# Side-chain replacements in a minibinder against rat La-related protein 7

A tryptophan, the only one in the target sequence, marks a largely helical surface where phenylalanines lie among polar and charged side chains. The target is the HTH La-type RNA-binding domain of La-related protein 7 from Rattus norvegicus, and the binder is a 63-residue minibinder.

Target sequence: RSRVKQVLADIAKQVDFWFGDANLHKDRFLREQIEKSRDGYVDISLLVSFNKMKKLTTDGKLIARALKSSSVVELDLEGTRIRRKKPLGERPKDE

Starting binder sequence: MNKEKLSKKEAEEIASKLNEDQKEYFYQYMGYDEDISIEKVLRDFKEQVGPYFYDYIDDVLNQ

Computed backbone of the complex, before any changes:
């Protein structure tokens, strides 16, 4: 069935956007959530609080499935938190 | 404290300050198609991010 595959793709696309460099440059809320975490992990339940995600799914396991192949984020060992594969930190200057 | 919905008038005022690339940011954030009005995108965005809404607007306008 293509319905589940489409939902998985939509989840991954949206999460990749939220955690991408361009959005995190502007996204103070999500940056603060990342910075509060010792290892940069954010609970998948936070993602469920976003309106777009609620429209896609409230099932954290489905979100985790969608993100297993993401190039932007990675899951923790339990599959309940995600973090950026590229660490959030001070932006290096190209000087 | 910022559970107030963004008024239609305020959404229209903010939308008038955004160029097309800036509007695209909010469409992408909310995952909305372009047939949805920017005013509804902004209203739903405020509902989602709550007190951070005006910080986002300022950051987008000051790029």

All structures and effects on binding described here are computational predictions, not laboratory measurements. Replacements are always in the binder, and each variant is made from and compared with the template, the best design up to that point.

## 1. Y29M and Y32V

Y29M in helix 2 and Y32V in the following loop remove two aromatic rings. Neither tyrosine has assignable contacts, because the starting design cannot be placed reliably on the target. The variant scores below the template. Its placement is also uncertain, leaving no structural explanation.

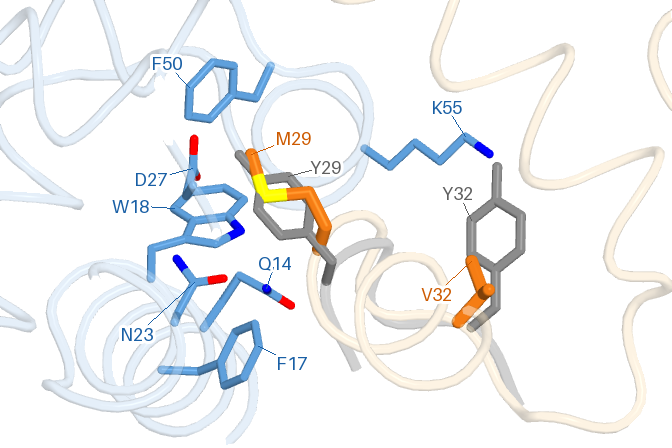
Y29M and Y32V, with old side chains in gray, new ones in orange and target residues, including Phe17, Trp18 and Lys55, in blue. Only one of the repeated predictions is pictured each time, with dashes for its possible hydrogen bonds; the text goes by what most predictions agree on, which may be fewer bonds.

## 2. G31Q

G31Q adds a polar side chain to a loop glycine with no established target partner. The replacement is computed to be unfavorable. No dependable binding mode emerges, and the starting design remains the template.

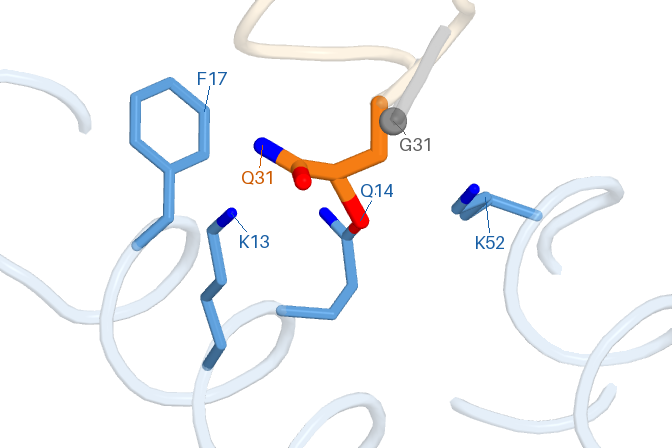
G31Q with target Lys13, Gln14, Phe17 and Lys52.

## 3. D59A

D59A removes a carboxylate from helix 4, where the contacts of Asp59 are likewise undefined. The replacement is predicted to boost binding greatly and is carried forward. The binder now adopts a well-defined position, with Ala59 against target Lys26. Alanine favors helices much more than aspartate does, so it may steady this part of the binding surface.

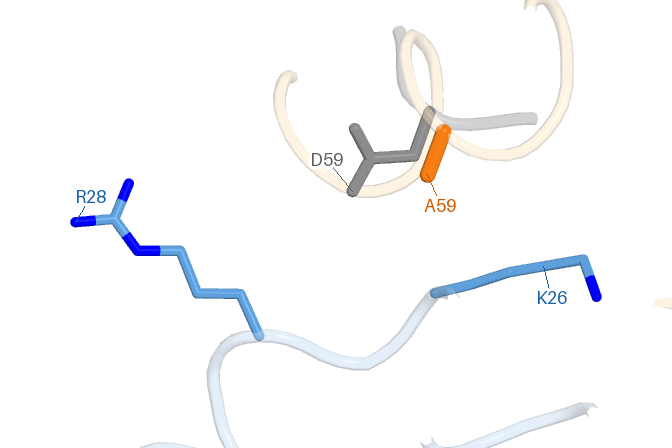
D59A with target Lys26 and Arg28.

## 4. A59L

A59L enlarges the helix 4 side chain that rests on target Lys26. This variant scores below the template. Leu59 still meets the lysine, but binder Val60 loses its packing there, suggesting that the branched side chain gets in its neighbor's way.

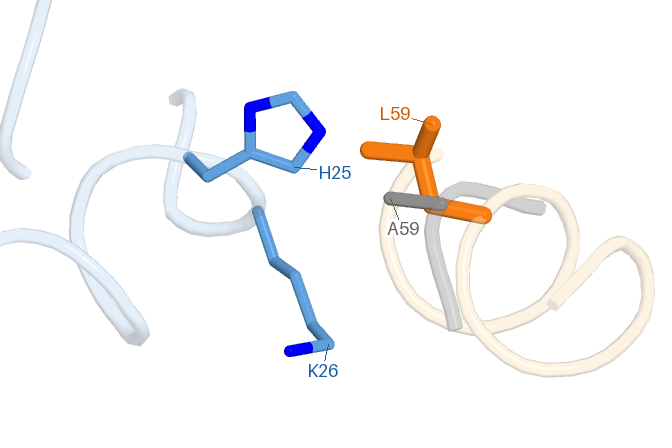
A59L with target His25 and Lys26.

## 5. Y56N

Y56N puts a small amide in helix 4, where Tyr56 lies against target Lys26 and Asp27 and hydrogen-bonds to the latter. The change is computed to be highly favorable, and the variant becomes the template.

Asn56 keeps the bond and packing with target Asp27 and adds hydrogen bonds to the target backbone at Arg28 and Phe29. The short amide probably lets helix 4 settle close to these main-chain groups. Elsewhere, binder Val49 gains contact with target Phe29, and binder Gln63 bonds to target Lys26. Binder Gln48 shifts its hydrogen bond from the target's Asn51 backbone to Ser49, while binder Met30 loses its packing on target Asn51 and binder Tyr52 its bond to target Glu32.

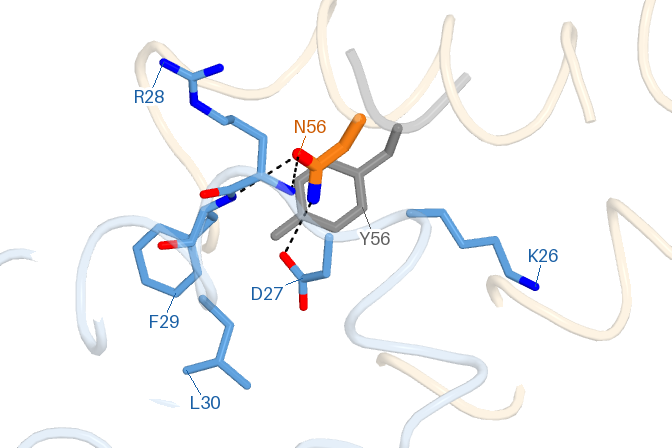
Y56N with the target segment from Lys26 to Leu30.

## 6. M30D and Q48S

M30D places a charge in helix 2, where Met30 only grazes target Asn51 and Lys52. Q48S shortens a helix 3 glutamine that bonds to target Ser49 and leans on Phe50. Together they are predicted to be strongly deleterious.

Asp30 forms no salt bridge, merely brushing target Lys52 and Lys55. Ser48 keeps the phenylalanine contact but loses the hydrogen bond, and a new bond from the binder's Asp44 backbone to target Asn51 apparently does not compensate. Either replacement could be responsible.

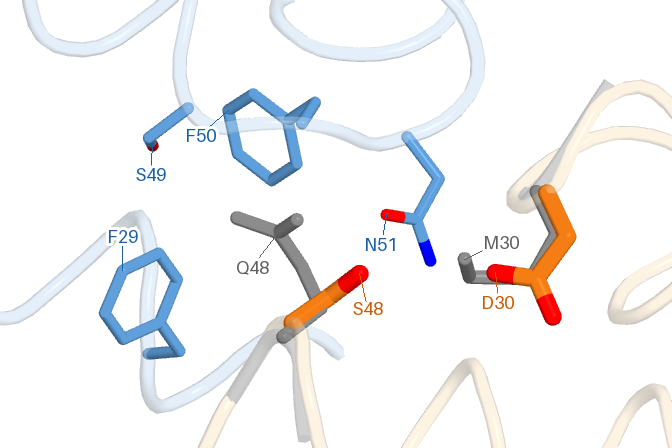
Q48S and M30D with target Phe29, Ser49, Phe50 and Asn51.

## 7. N56R and A59D

N56R replaces the amide bonded to target Asp27 and the adjoining backbone, while A59D restores aspartate against target Lys26. The variant scores far below the template. Arg56 forms a salt bridge with target Asp27 and bonds to the Lys26 backbone, but the bonds to the Arg28 and Phe29 backbone disappear, and binder Asp59 hardly reaches the lysine. The new ion pair seems a poor exchange for these losses, although the two replacements cannot be separated.

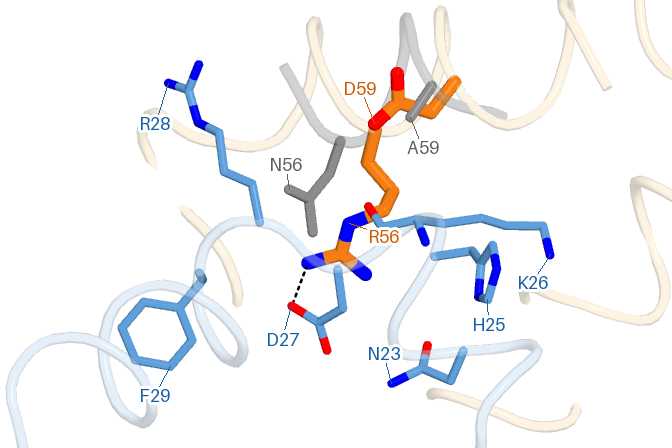
N56R and A59D with target residues including Lys26, Asp27, Arg28 and Phe29.

## 8. V60Y

V60Y introduces a large ring in helix 4, where Val60 makes only glancing contact with target Lys26. It is predicted to diminish binding sharply. Tyr60 packs against that lysine and bonds to target Asn23, but binder Tyr25 loses its own packing on the lysine, among other rearrangements. The new ring may compete for a surface that helix 2 already covers.

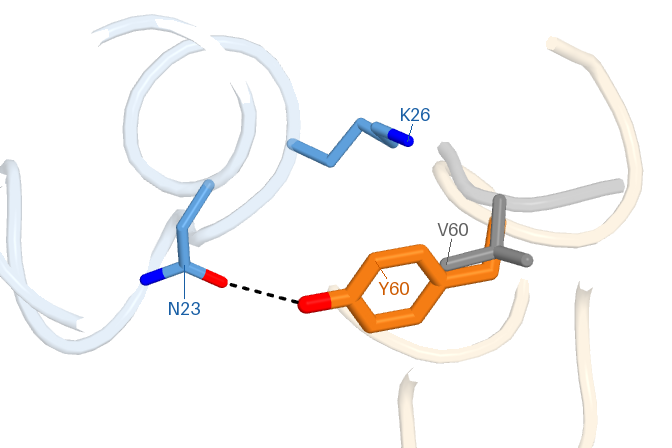
V60Y with target Asn23 and Lys26.

## 9. Q48Y

Q48Y exchanges the helix 3 amide that touches target Ser49 and Phe50 for an aromatic ring. The result is computed to be very unfavorable. Tyr48 lies against target Phe29, Ser49 and Phe50 and bonds to the Leu46 backbone, so a lack of contact is not the explanation. A rigid ring may simply fit less comfortably than flexible glutamine.

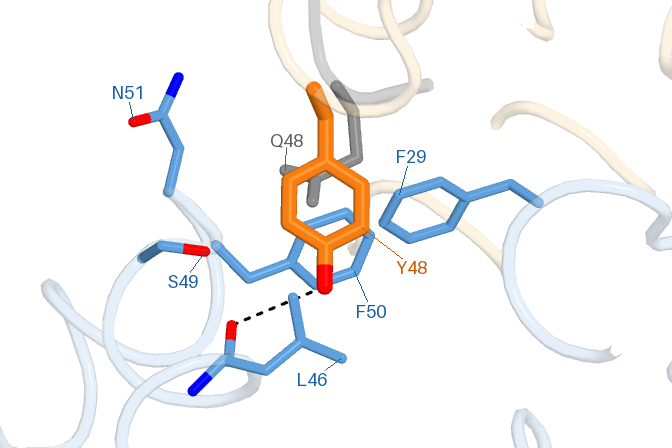
Q48Y with target Phe29, Leu46, Ser49, Phe50 and Asn51.

## 10. D55Q

D55Q removes the charge from a helix 4 residue lying against target Arg28. The replacement is predicted to be neutral and is not retained. Gln55 makes the same contact, which suggests that this interaction depends little on a negative charge.

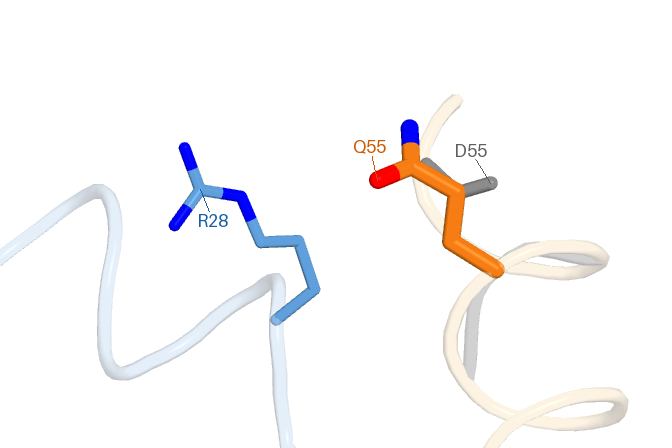
D55Q with target Arg28.

## 11. Y29V

Y29V shrinks a helix 2 tyrosine that sits among target Phe17, Trp18, Asn23, Asp27 and Phe50. Tyr29 also hydrogen-bonds to target Asp27 and, through its own backbone, to target Gln14 and Trp18. The variant scores far below the template.

Val29 retains only the packing on target Phe17 and the backbone bond to Trp18, and binder Asn56 also loses its bond to target Asp27. Tyrosine probably suits this pocket because its ring meets the aromatic walls while its hydroxyl reaches the carboxylate.

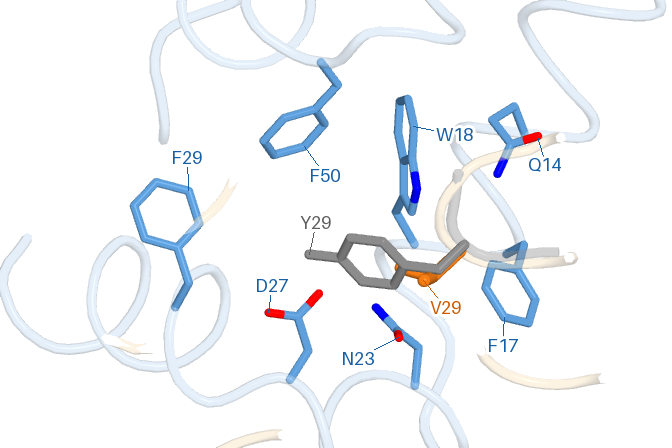
Y29V with target residues including Phe17, Trp18, Asp27 and Phe50.

## 12. N56Q

N56Q lengthens by one methylene the side chain that bonds to target Asp27 and the backbone of Arg28 and Phe29. It is predicted to be strongly deleterious. Gln56 still touches target Asp27 but makes none of those hydrogen bonds. Since the amide group is unchanged, its reach and orientation appear to be decisive.

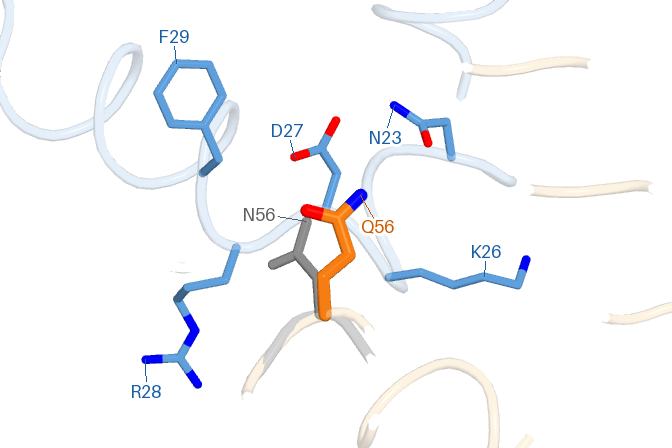
N56Q with target Asn23 and Lys26 through Phe29.

## 13. N56L

N56L substitutes a nonpolar side chain of similar size for the same asparagine, bonded to target Asp27 and the nearby backbone. The change is computed to be unfavorable. Leu56 keeps the packing on target Asp27, but its side chain cannot hydrogen-bond, which again points to the value of those bonds. The contacts do not clearly show why leucine costs less than glutamine.

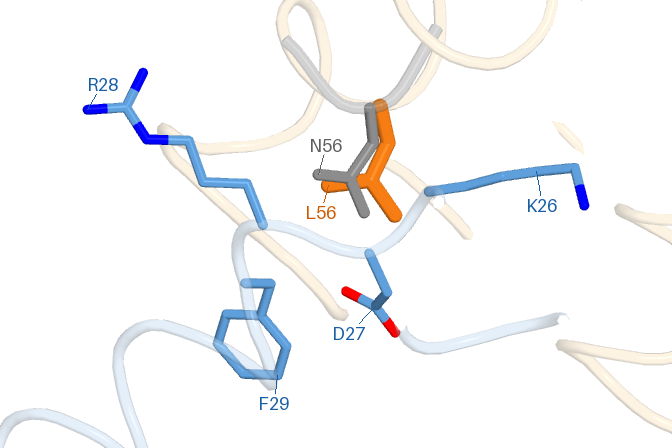
N56L with target Lys26, Asp27, Arg28 and Phe29.

## 14. Y32V and A59E

Y32V removes a loop tyrosine bonded to target Asn51, and A59E puts a long acidic side chain where alanine meets target Lys26. The pair is predicted to be beneficial, and both replacements enter the template.

Val32 only skims target Lys55, whereas Glu59 keeps the packing on target Lys26 and adds a salt bridge to Arg31. Glutamate reaches farther than aspartate and suits a helix better, making it a plausible source of the gain, although neither replacement is tested alone. Binder Met30 and Gln48 re-engage target Asn51, with Gln48 leaving target Ser49, and binder Tyr29 loses its packing on target Phe50. These shifts also occur in poorer variants, so they are unlikely to decide the outcome.

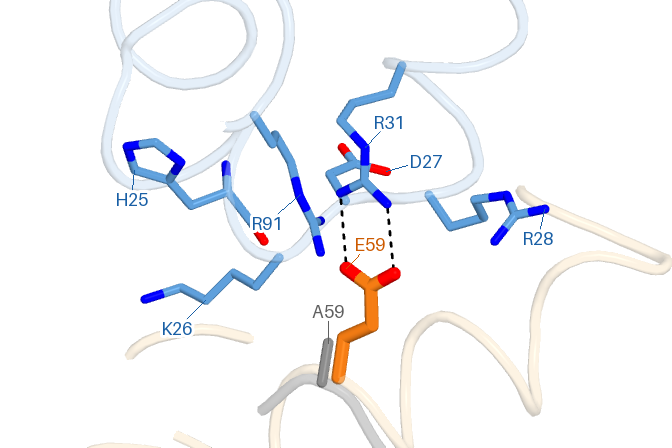
A59E with target residues including Lys26, Arg31 and Arg91.

## 15. K17L

K17L makes a helix 1 position hydrophobic, replacing a lysine that has no persistent contact with the target. It is predicted to diminish binding severely, and the binder can no longer be placed with confidence. Interface contacts do not explain this, though an effect on the binder's own fold is possible.

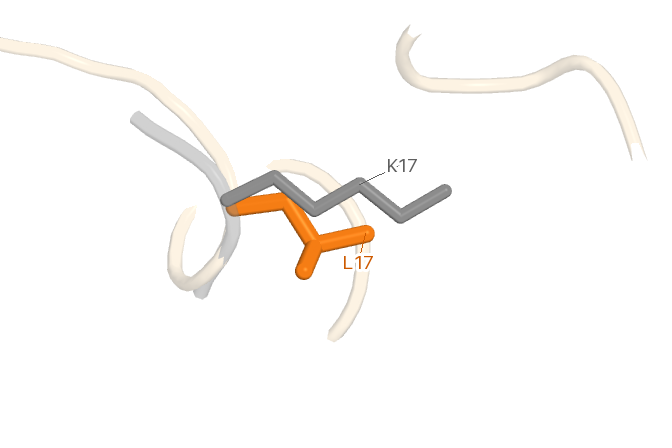
K17L laid onto the template's pose, with no target residue near enough to draw.

## 16. S37A

S37A removes a hydroxyl from the loop before helix 3, at a position with no stable target partner. The variant scores far below the template and loses its defined binding mode. Serines often cap the start of a helix, so the loss may be internal to the binder, but the contacts offer no evidence for this.

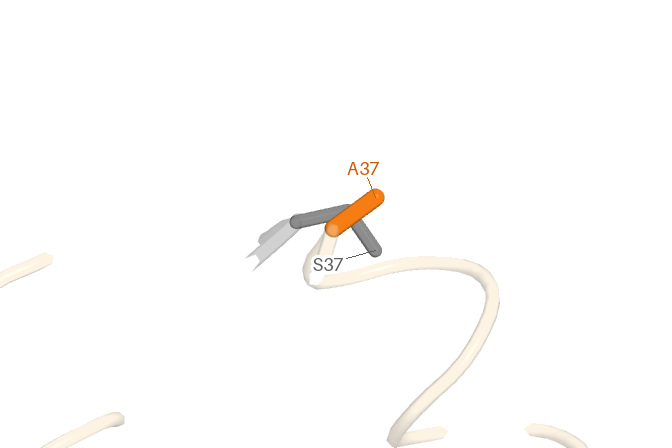
S37A, with no target residue within drawing range.

## 17. E24K

E24K reverses a charge in helix 2, where Glu24 makes no lasting target contact. The replacement is computed to be unfavorable. Lys24 also finds no partner, so any explanation is indirect. One possibility is longer-range repulsion from a site rich in lysine and arginine.

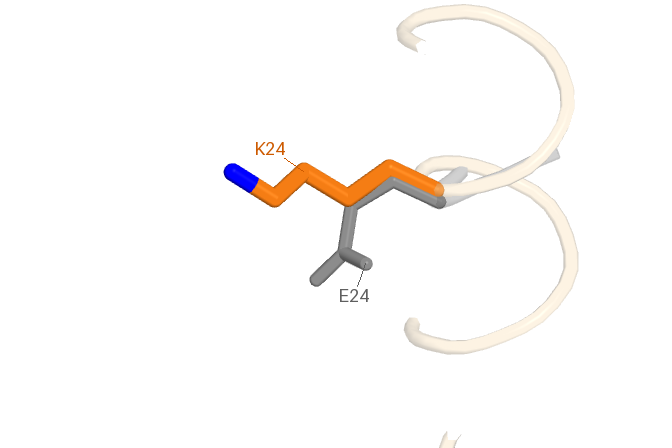
E24K, with no target residue close enough to appear.

## 18. S16K and N19S

S16K in helix 1 and N19S in the next loop alter two residues without steady target contacts. The combination is predicted to be neutral, and the template is unchanged. Neither new side chain engages the target. Binder Glu59 gains a salt bridge to target Arg91, with no evident net benefit.

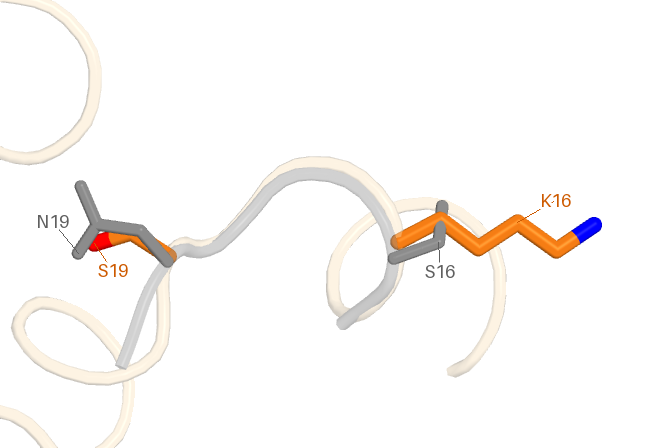
S16K and N19S, with no target residue near enough to show.

## 19. M30Y

M30Y places an aromatic ring in helix 2, where Met30 now rests against target Asn51. The replacement is predicted to be highly deleterious. No reliable complex remains to inspect, but a rigid ring may be hard to accommodate where flexible methionine fits.

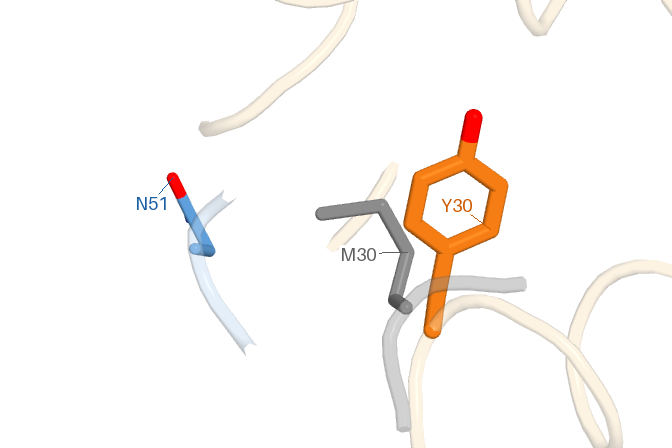
M30Y laid onto the template's pose, with target Asn51.

## The resulting design and what the target favors

The best design overall is variant 14, which differs from the start by Y32V, Y56N and D59E. It scores far above the starting design and has a confidently predicted interface.

Final binder sequence: MNKEKLSKKEAEEIASKLNEDQKEYFYQYMGVDEDISIEKVLRDFKEQVGPYFYDNIDEVLNQ

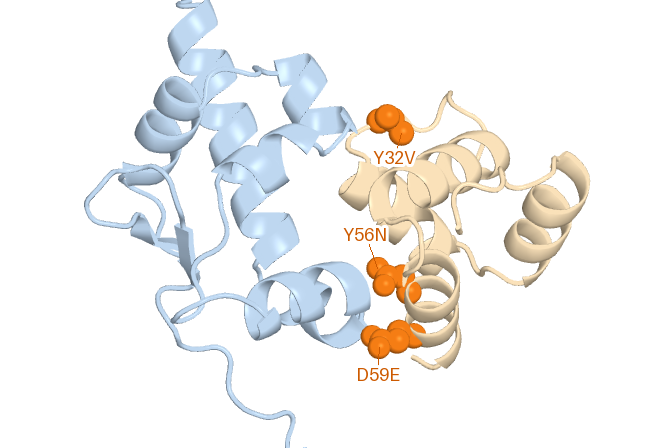
The whole final complex, with the target in pale blue, the binder in pale orange and side chains that differ from the start as orange spheres.

The predictions favor two anchors that converge on target Asp27. One is tyrosine at binder position 29, which packs beside target Phe17 and Trp18 while bonding to the aspartate. The other is asparagine at position 56, whose short amide also reaches the target backbone at Arg28 and Phe29. Tyrosine, glutamine and leucine all score below it, as does arginine in a paired replacement.

Around these anchors, the predictions favor a helix-compatible residue at position 59, either alanine or a glutamate that reaches target Arg31, along with flexible glutamine at 48 and methionine at 30. Position 55 accepts aspartate or glutamine. In the modelled interface, binder Tyr25 and Gln28 cover target Phe17, and binder Val49 and Tyr52 cover target Phe29, although no variant tests these positions.

The predictions disfavor shrinking binder Tyr29, introducing tyrosine at 30, 48 or 60, and placing aspartate or leucine at 59. They also favor keeping binder Lys17, Glu24 and Ser37, despite their lack of steady target contacts. Against this target, a side chain of the appropriate length with well-placed hydrogen bonds is generally predicted to serve better than a larger one that touches more surface.